Mutating a minibinder against ribosomal protein uL23

The target is large ribosomal subunit protein uL23 from Mycobacterium tuberculosis.

Target sequence: MATLADPRDIILAPVISEKSYGLLDDNVYTFLVRPDSNKTQIKIAVEKIFAVKVASVNTANRQGKRKRTRTGYGKRKSTKRAIVTLAPGSRPIDLFGAPA

Starting minibinder: PPPLSFKEVVRLLFRFLRAAERGEMSARDRRRFWRLYRRVRRMRRGTRRLEILEGLFQHIMRIMAAQQ

Modelled complex:
Amino acid sequence: MATLADPRDIILAPVISEKSYGLLDDNVYTFLVRPDSNKTQIKIAVEKIFAVKVASVNTANRQGKRKRTRTGYGKRKSTKRAIVTLAPGSRPIDLFGAPA
Amino acid sequence: PPPLSFKEVVRLLFRFLRAAERGEMSARDRRRFWRLYRRVRRMRRGTRRLEILEGLFQHIMRIMAAQQ
């Protein structure tokens, strides 16, 4: 039986860059997410964490370089980016937390 | 002078952010940063774009303050 993932485990961190910050005007937000998450899990997690409404989620995989290990167990350092568009009328997400 | 677009202000702010993170904000850079801040604050108030820019301004100010 599949266990619902804790939203904290799916959404790792916001991506804050010139490109992603410029998209905030369009209500588009970029997050690093667990690579094994899917669009539905990401949508639910964002909505729960930030109390917002999500219109769509697009994902892009980022393949990390494998680290050599002496045990032979593959550790994957892959990341996945989620490009989250909020629904019209949704409250915005405050990436820095403090009002001025 | 022509008004700066939202994307141009974001671009300028990321240049200041990188300089601040590296500890490379000269006195001239700080004066230019504050001039940009005052210029942006004179734009129409209450818009979403101004709120987005204010968040980044405040972030950069915190970094600058931590370096003094």

However plausible they look, all structures and binding effects here are computed predictions, not measurements.

The first candidate is Phe14Leu, in the binder's first helix, where the phenylalanine rests against target Ile16, Ser17, Glu18 and Tyr21. The change is predicted to decrease affinity sharply. The model finds no convincing placement for the variant, perhaps because leucine cannot cover this patch as a flat ring does. The starting design remains the incumbent, the best so far.

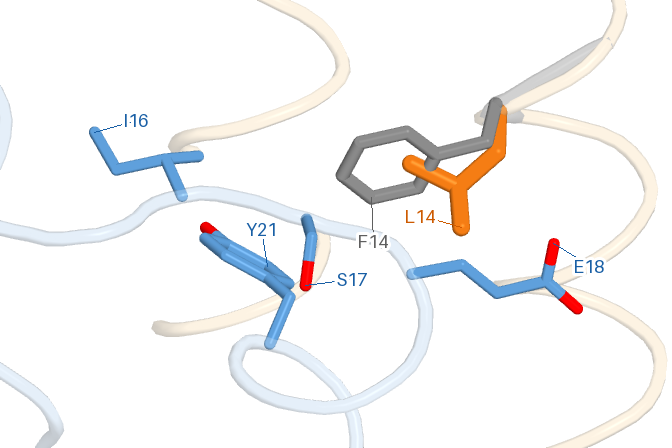
Phe14Leu laid onto the earlier pose, with the old side chain gray, the new one orange and target Ile16, Ser17, Glu18 and Tyr21 blue. Each close-up shows one of several predicted models, with close polar atoms joined by dashes; some don't hold up in repeat predictions, and the text doesn't count them.

Arg49Thr/Gly55Phe alters the binder's third helix, where Arg49 forms a salt bridge with target Asp25 and Gly55 grazes target Tyr21 and Phe96. Introduced together, the mutations severely impair predicted binding, leaving no reliable pose. The lost charge pair, the bulky new ring or both could be responsible.

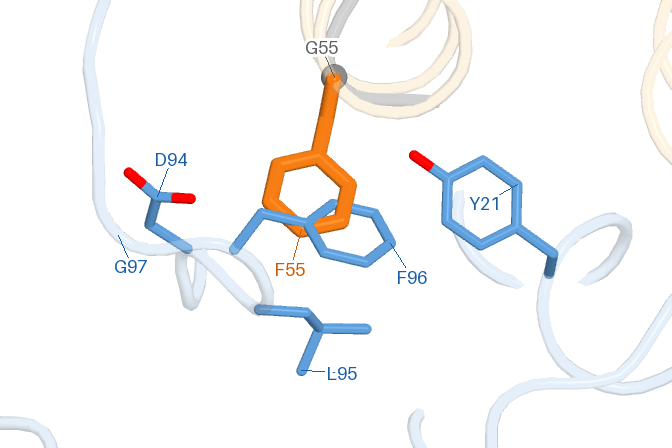
Gly55Phe on the earlier pose, with target Tyr21, Asp94, Leu95, Phe96 and Gly97.

Met43Asp changes a second-helix residue that has no lasting contact with the target. In this variant, the binder's modelled hold is stronger, and it becomes the incumbent. Asp43 also stays off the interface, but binder Arg48 gains hydrogen bonds to target Asn27 and the backbone of target Leu24, while binder Glu51 settles against target Pro92. The effect looks indirect, and the contacts do not show how it arises.

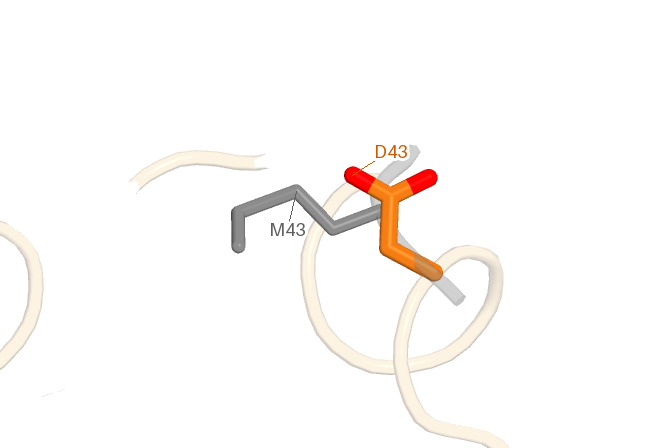
Met43Asp, with no target residue near enough to draw.

Phe6Val/Glu51Ser shrinks two side chains: first-helix Phe6, which lies against target Gly22 and Asp25, and third-helix Glu51, which meets target Pro92. Relative to the incumbent, the pair is predicted to strongly disfavor complex formation. The binder's position becomes uncertain, possibly because the shorter residues no longer reach their partners.

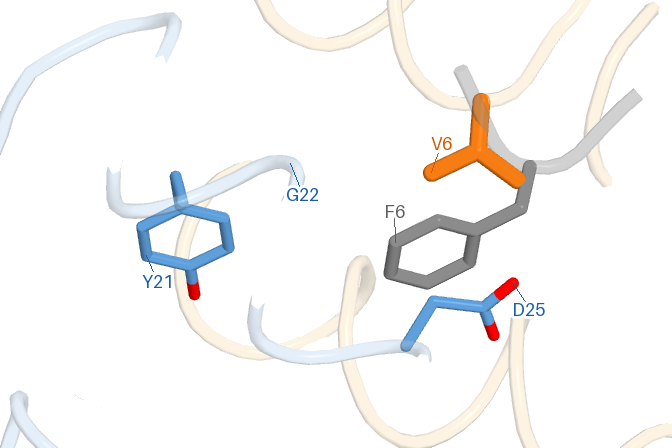
Phe6Val beside target Tyr21, Gly22 and Asp25.

Glu51Gln/Gly55Leu neutralizes the residue on target Pro92 and adds a side chain where glycine only brushes target Tyr21, Asp94 and Phe96. The change increases the binder's computed affinity, and both mutations are carried forward. Gln51 stays on target Pro92, and Leu55 now leans on target Asp94. Leucine may fill a gap, and shedding a negative charge near that aspartate may help, but neither mutation is tested alone here.

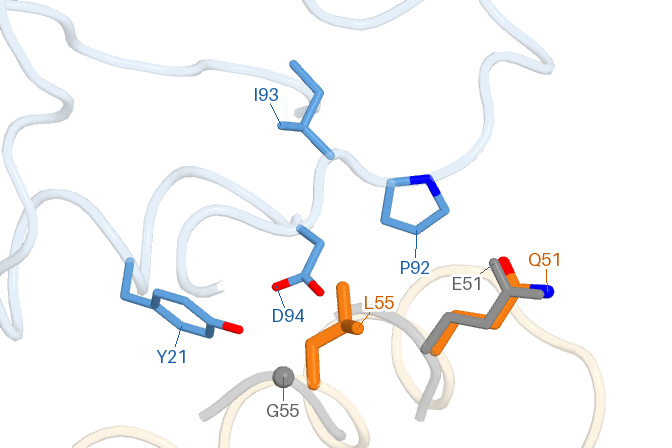
Glu51Gln/Gly55Leu with target Tyr21, Pro92, Ile93 and Asp94.

His59Arg replaces a third-helix residue that sits against target Phe96. In this binder, it greatly impairs predicted binding, and no dependable complex emerges. A compact ring probably suits the target's phenylalanine better than a long, charged chain.

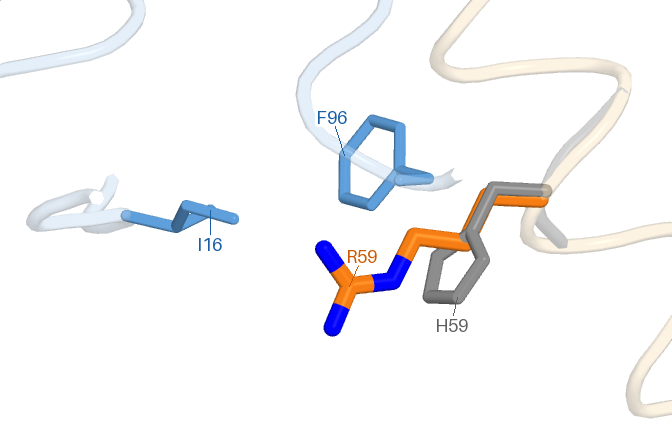
His59Arg on the earlier pose, with target Ile16 and Phe96.

Phe6Gln/Arg11Met changes the first helix where Phe6 covers target Gly22 and Asp25 and Arg11 meets target Glu18. The variant's hold is expected to be much weaker. Gln6 hydrogen-bonds to target Asp25 but leaves Gly22, Met11 still touches target Glu18, and binder Arg48 stops packing against target Asn27. The new bond apparently cannot repay the combined loss of a ring and a complementary charge.

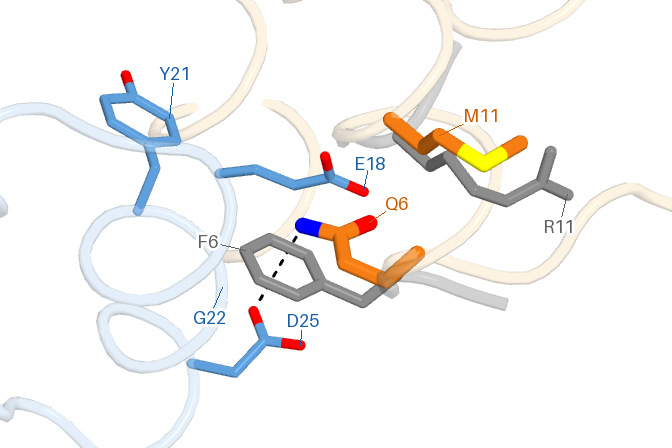
Phe6Gln/Arg11Met with target Glu18, Tyr21, Gly22 and Asp25.

Phe6Ser/Leu56Trp removes the ring over target Gly22 and Asp25 and enlarges a third-helix leucine touching target Tyr21 and Phe96. Compared with the incumbent, this seems to heavily disfavor the modelled complex, which has no trustworthy arrangement. Serine may leave a hollow, while tryptophan may crowd the target's rings.

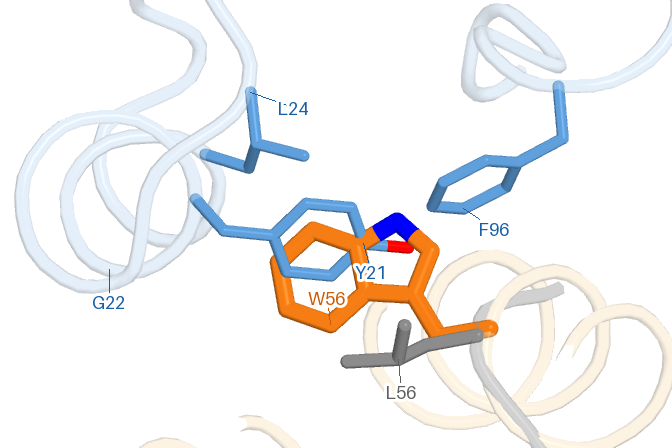
Leu56Trp on the earlier pose, with target Tyr21, Gly22, Leu24 and Phe96.

Phe6Tyr/Lys7Asn adds a hydroxyl to that same binder ring and replaces the neighboring lysine, which skims target Gly22. The change decreases predicted affinity by a wide margin. Tyr6 now lies against target Ile16 and hydrogen-bonds to its backbone, Asn7 finds no stable partner, and binder Arg48 and Gln51 lose their packing on target Asn27 and Pro92. This suggests that the binder has shifted on the target.

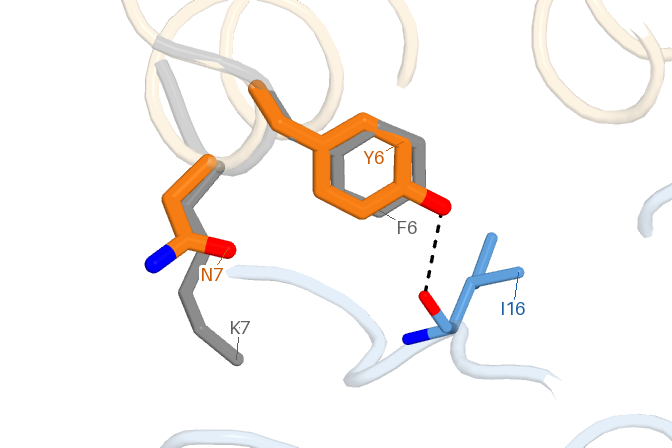
Phe6Tyr/Lys7Asn near target Ile16, with the old binder laid onto the new pose.

Lys7Ile/Leu56Phe revisits the lysine near target Gly22 and the leucine on target Tyr21 and Phe96. Once introduced, the pair badly impairs computed binding. Ile7 packs against target Gly22 and Phe56 keeps both aromatic partners, yet binder Val10 and Arg11 lose target Glu18. Accommodating the new side chains may tilt the first helix away.

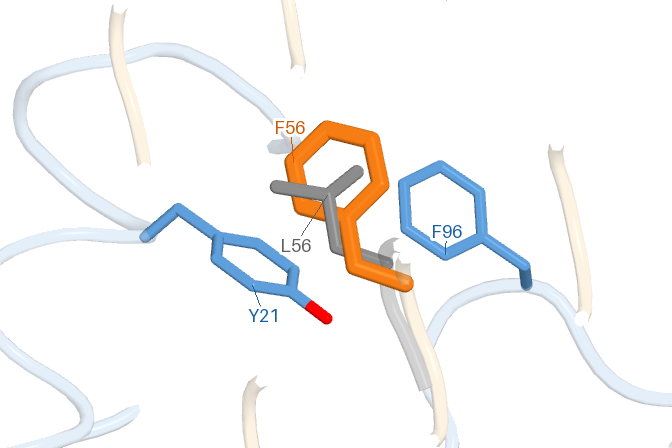
Leu56Phe with target Tyr21 and Phe96.

Arg11Met/Phe14Tyr removes the charge beside target Glu18 and adds a hydroxyl to the ring on target Ile16, Ser17, Glu18 and Tyr21. In this variant, the predicted hold is far weaker, with no well-defined pose. Either mutation could disturb the fit around the glutamate that both positions touch.

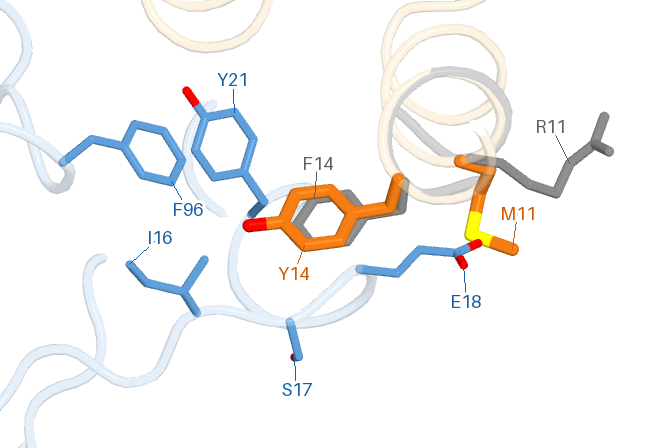
Arg11Met/Phe14Tyr on the earlier pose, with target Ile16, Ser17, Glu18, Tyr21 and Phe96.

His59Val puts a short, branched residue in place of the ring on target Phe96. Against the incumbent, it is expected to strongly disfavor complex formation. Val59 makes no lasting contact. Binder Val10 and Leu55 pick up target Gly22 and Phe96, but binder Phe14, Arg48 and Gln51 lose packing on target Ile16, Asn27 and Pro92, respectively. As with arginine, the replacement seems unable to reproduce histidine's fit.

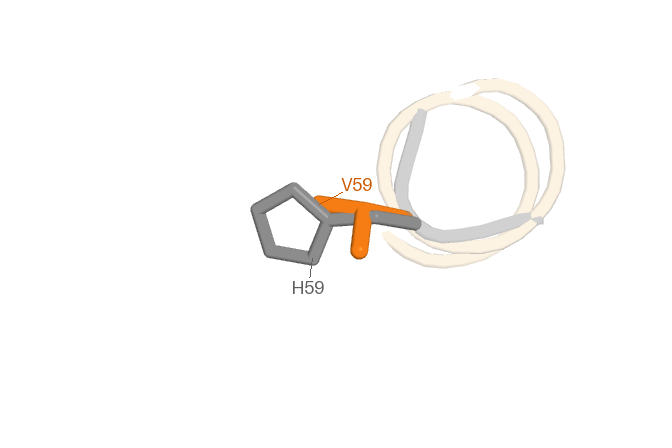
His59Val with the old binder laid onto the new pose and no target residue close enough to draw.

Val9Ile/Arg44Tyr changes residues in the first and second helices, neither in regular contact with the target. The change increases the binder's predicted affinity, making this the incumbent. Both new residues remain off the interface, and binder Arg48 loses its packing against target Asn27 while keeping the hydrogen bond. These contacts do not explain the gain.

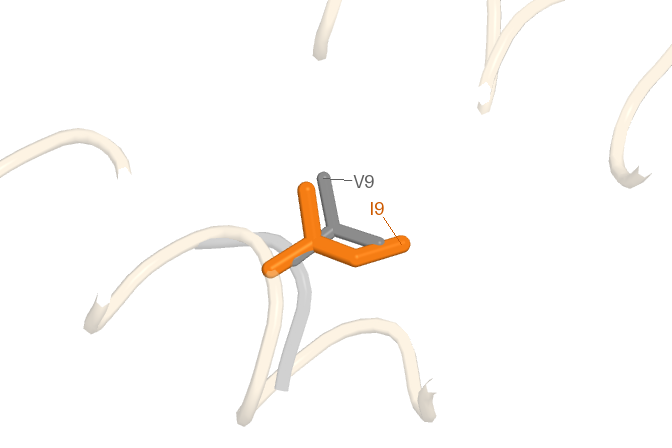
Val9Ile, with no target residue within drawing range.

Val10Ala/Phe14Asn trims a first-helix valine on target Glu18 and Tyr21, along with the ring that shares those partners and also covers target Ile16 and Ser17. In this binder, the mutations drastically impair modelled binding. No credible pose remains, probably because so much nonpolar surface is gone.

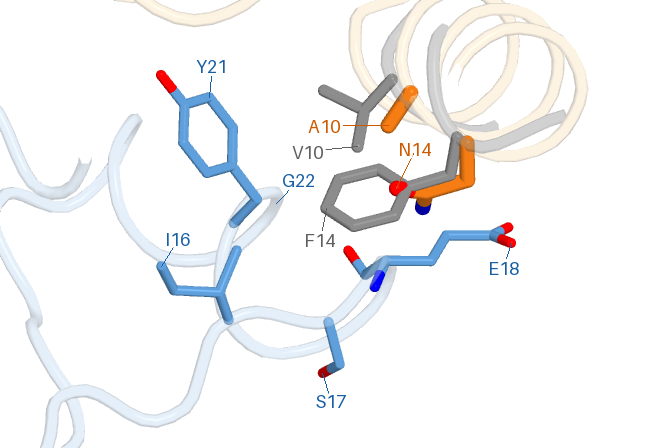
Val10Ala/Phe14Asn on the earlier pose, with target Ile16, Ser17, Glu18, Tyr21 and Gly22.

Arg48Val/Leu55Glu alters the third helix. Arg48 touches target Pro92 and hydrogen-bonds to target Asn27 and the backbones of target Leu24 and Ser90, while Leu55 rests on target Asp94. The variant's computed hold is weaker. Val48 keeps only the proline contact, Glu55 brings a negative charge against the aspartate, and binder Gln51 leaves the proline, although binder Leu56 gains a backbone hydrogen bond to target Tyr21. The arginine's lost bonds and charge repulsion are both plausible causes.

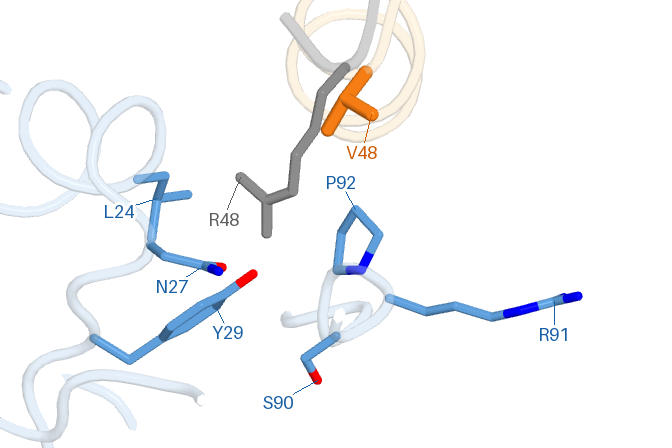
Arg48Val with target Leu24, Asn27, Tyr29, Ser90, Arg91 and Pro92.

Ile52Val/Leu55Met shortens a third-helix residue touching target Tyr21, Leu24 and Pro92 and swaps the leucine on target Asp94. Relative to the incumbent, predicted complex formation seems about the same, so neither mutation is kept. Val52 preserves those contacts and a backbone hydrogen bond to target Tyr21, and Met55 spreads across target Ile93, Asp94 and Phe96. Binder Arg48 regains packing on target Asn27, and the backbone of binder Leu56 bonds to target Tyr21. Extra contacts need not make a better design.

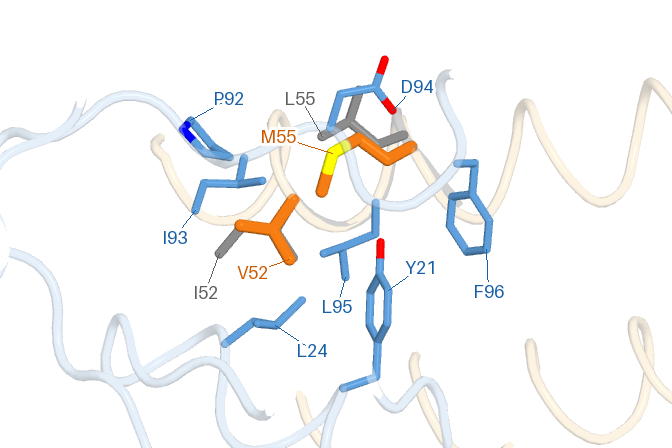
Ile52Val/Leu55Met with target Tyr21, Leu24, Pro92, Ile93, Asp94, Leu95 and Phe96.

Phe14Tyr now comes alone, at the ring covering target Ile16, Ser17, Glu18 and Tyr21. The change steeply decreases expected affinity and leaves the pose unresolved. A single hydroxyl is enough, perhaps because it lacks room or a hydrogen-bond partner.

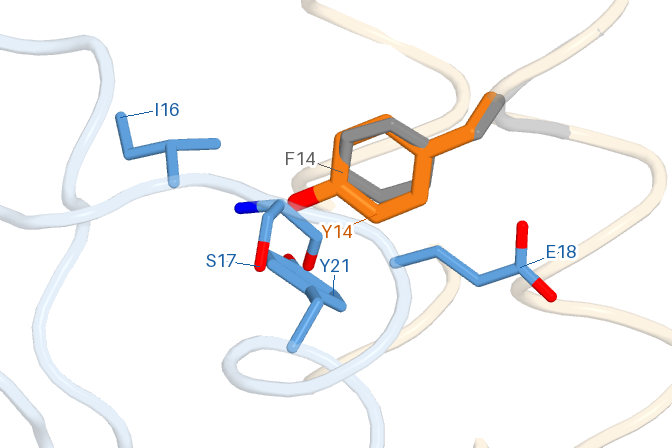
Phe14Tyr on the earlier pose, with target Ile16, Ser17, Glu18 and Tyr21.

Asp43Met/Leu55Gly restores two starting residues, one away from the interface and one where leucine meets target Asp94. Put back into this binder, they impair predicted binding. Met43 has no steady partner and Gly55 merely grazes target Tyr21 and Phe96, though binder Leu56 gains a backbone hydrogen bond to that tyrosine. The result agrees with the earlier gains without separating the two positions.

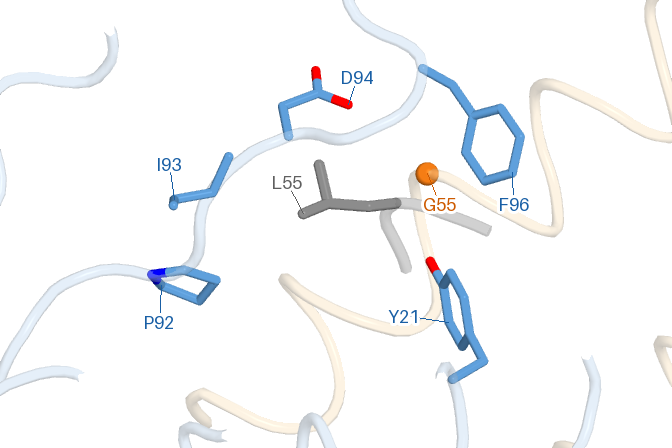
Leu55Gly with target Tyr21, Pro92, Ile93, Asp94 and Phe96.

The best design overall carries Val9Ile/Met43Asp/Arg44Tyr/Glu51Gln/Gly55Leu. It is predicted to bind far better than the start, with a confidently modelled interface.

Final sequence: PPPLSFKEIVRLLFRFLRAAERGEMSARDRRRFWRLYRRVRRDYRGTRRLQILELLFQHIMRIMAAQQ

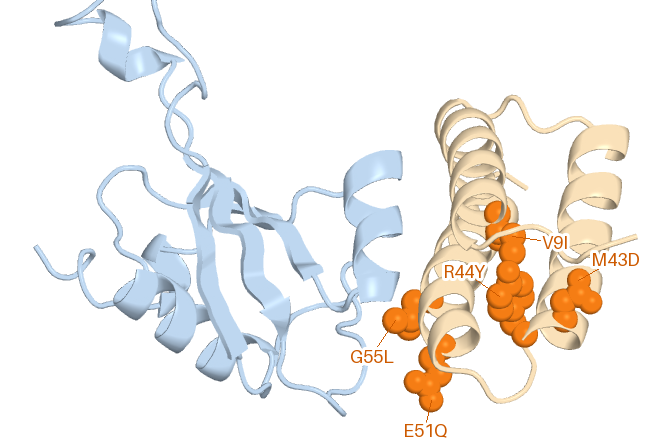
The final complex, with the target pale blue, the binder pale orange and side chains that differ from the start as orange spheres.

On the binder's first helix, the predictions favor phenylalanine at position 14, over target Ile16, Ser17, Glu18 and Tyr21, where neither leucine nor tyrosine substitutes. They also favor keeping Phe6 over target Gly22 and Asp25, Val10 against target Glu18 and Tyr21, and Arg11 in a salt bridge with target Glu18, although that evidence comes from paired mutations.

On the third helix, they favor His59 against target Phe96 and, again from paired mutations, Arg48 for hydrogen bonds, Arg49 opposite target Asp25 and Gln51 on target Pro92. Medium-sized nonpolar side chains suit binder positions 52, 55 and 56, with some latitude at the first two. Away from the interface, Asp43 and the Ile9/Tyr44 pair help for reasons that remain unclear. The predictions argue against shrinking the binder's interface rings or making them more polar, and they counsel caution with aromatic bulk at positions 55 and 56 or a negative charge beside target Asp94.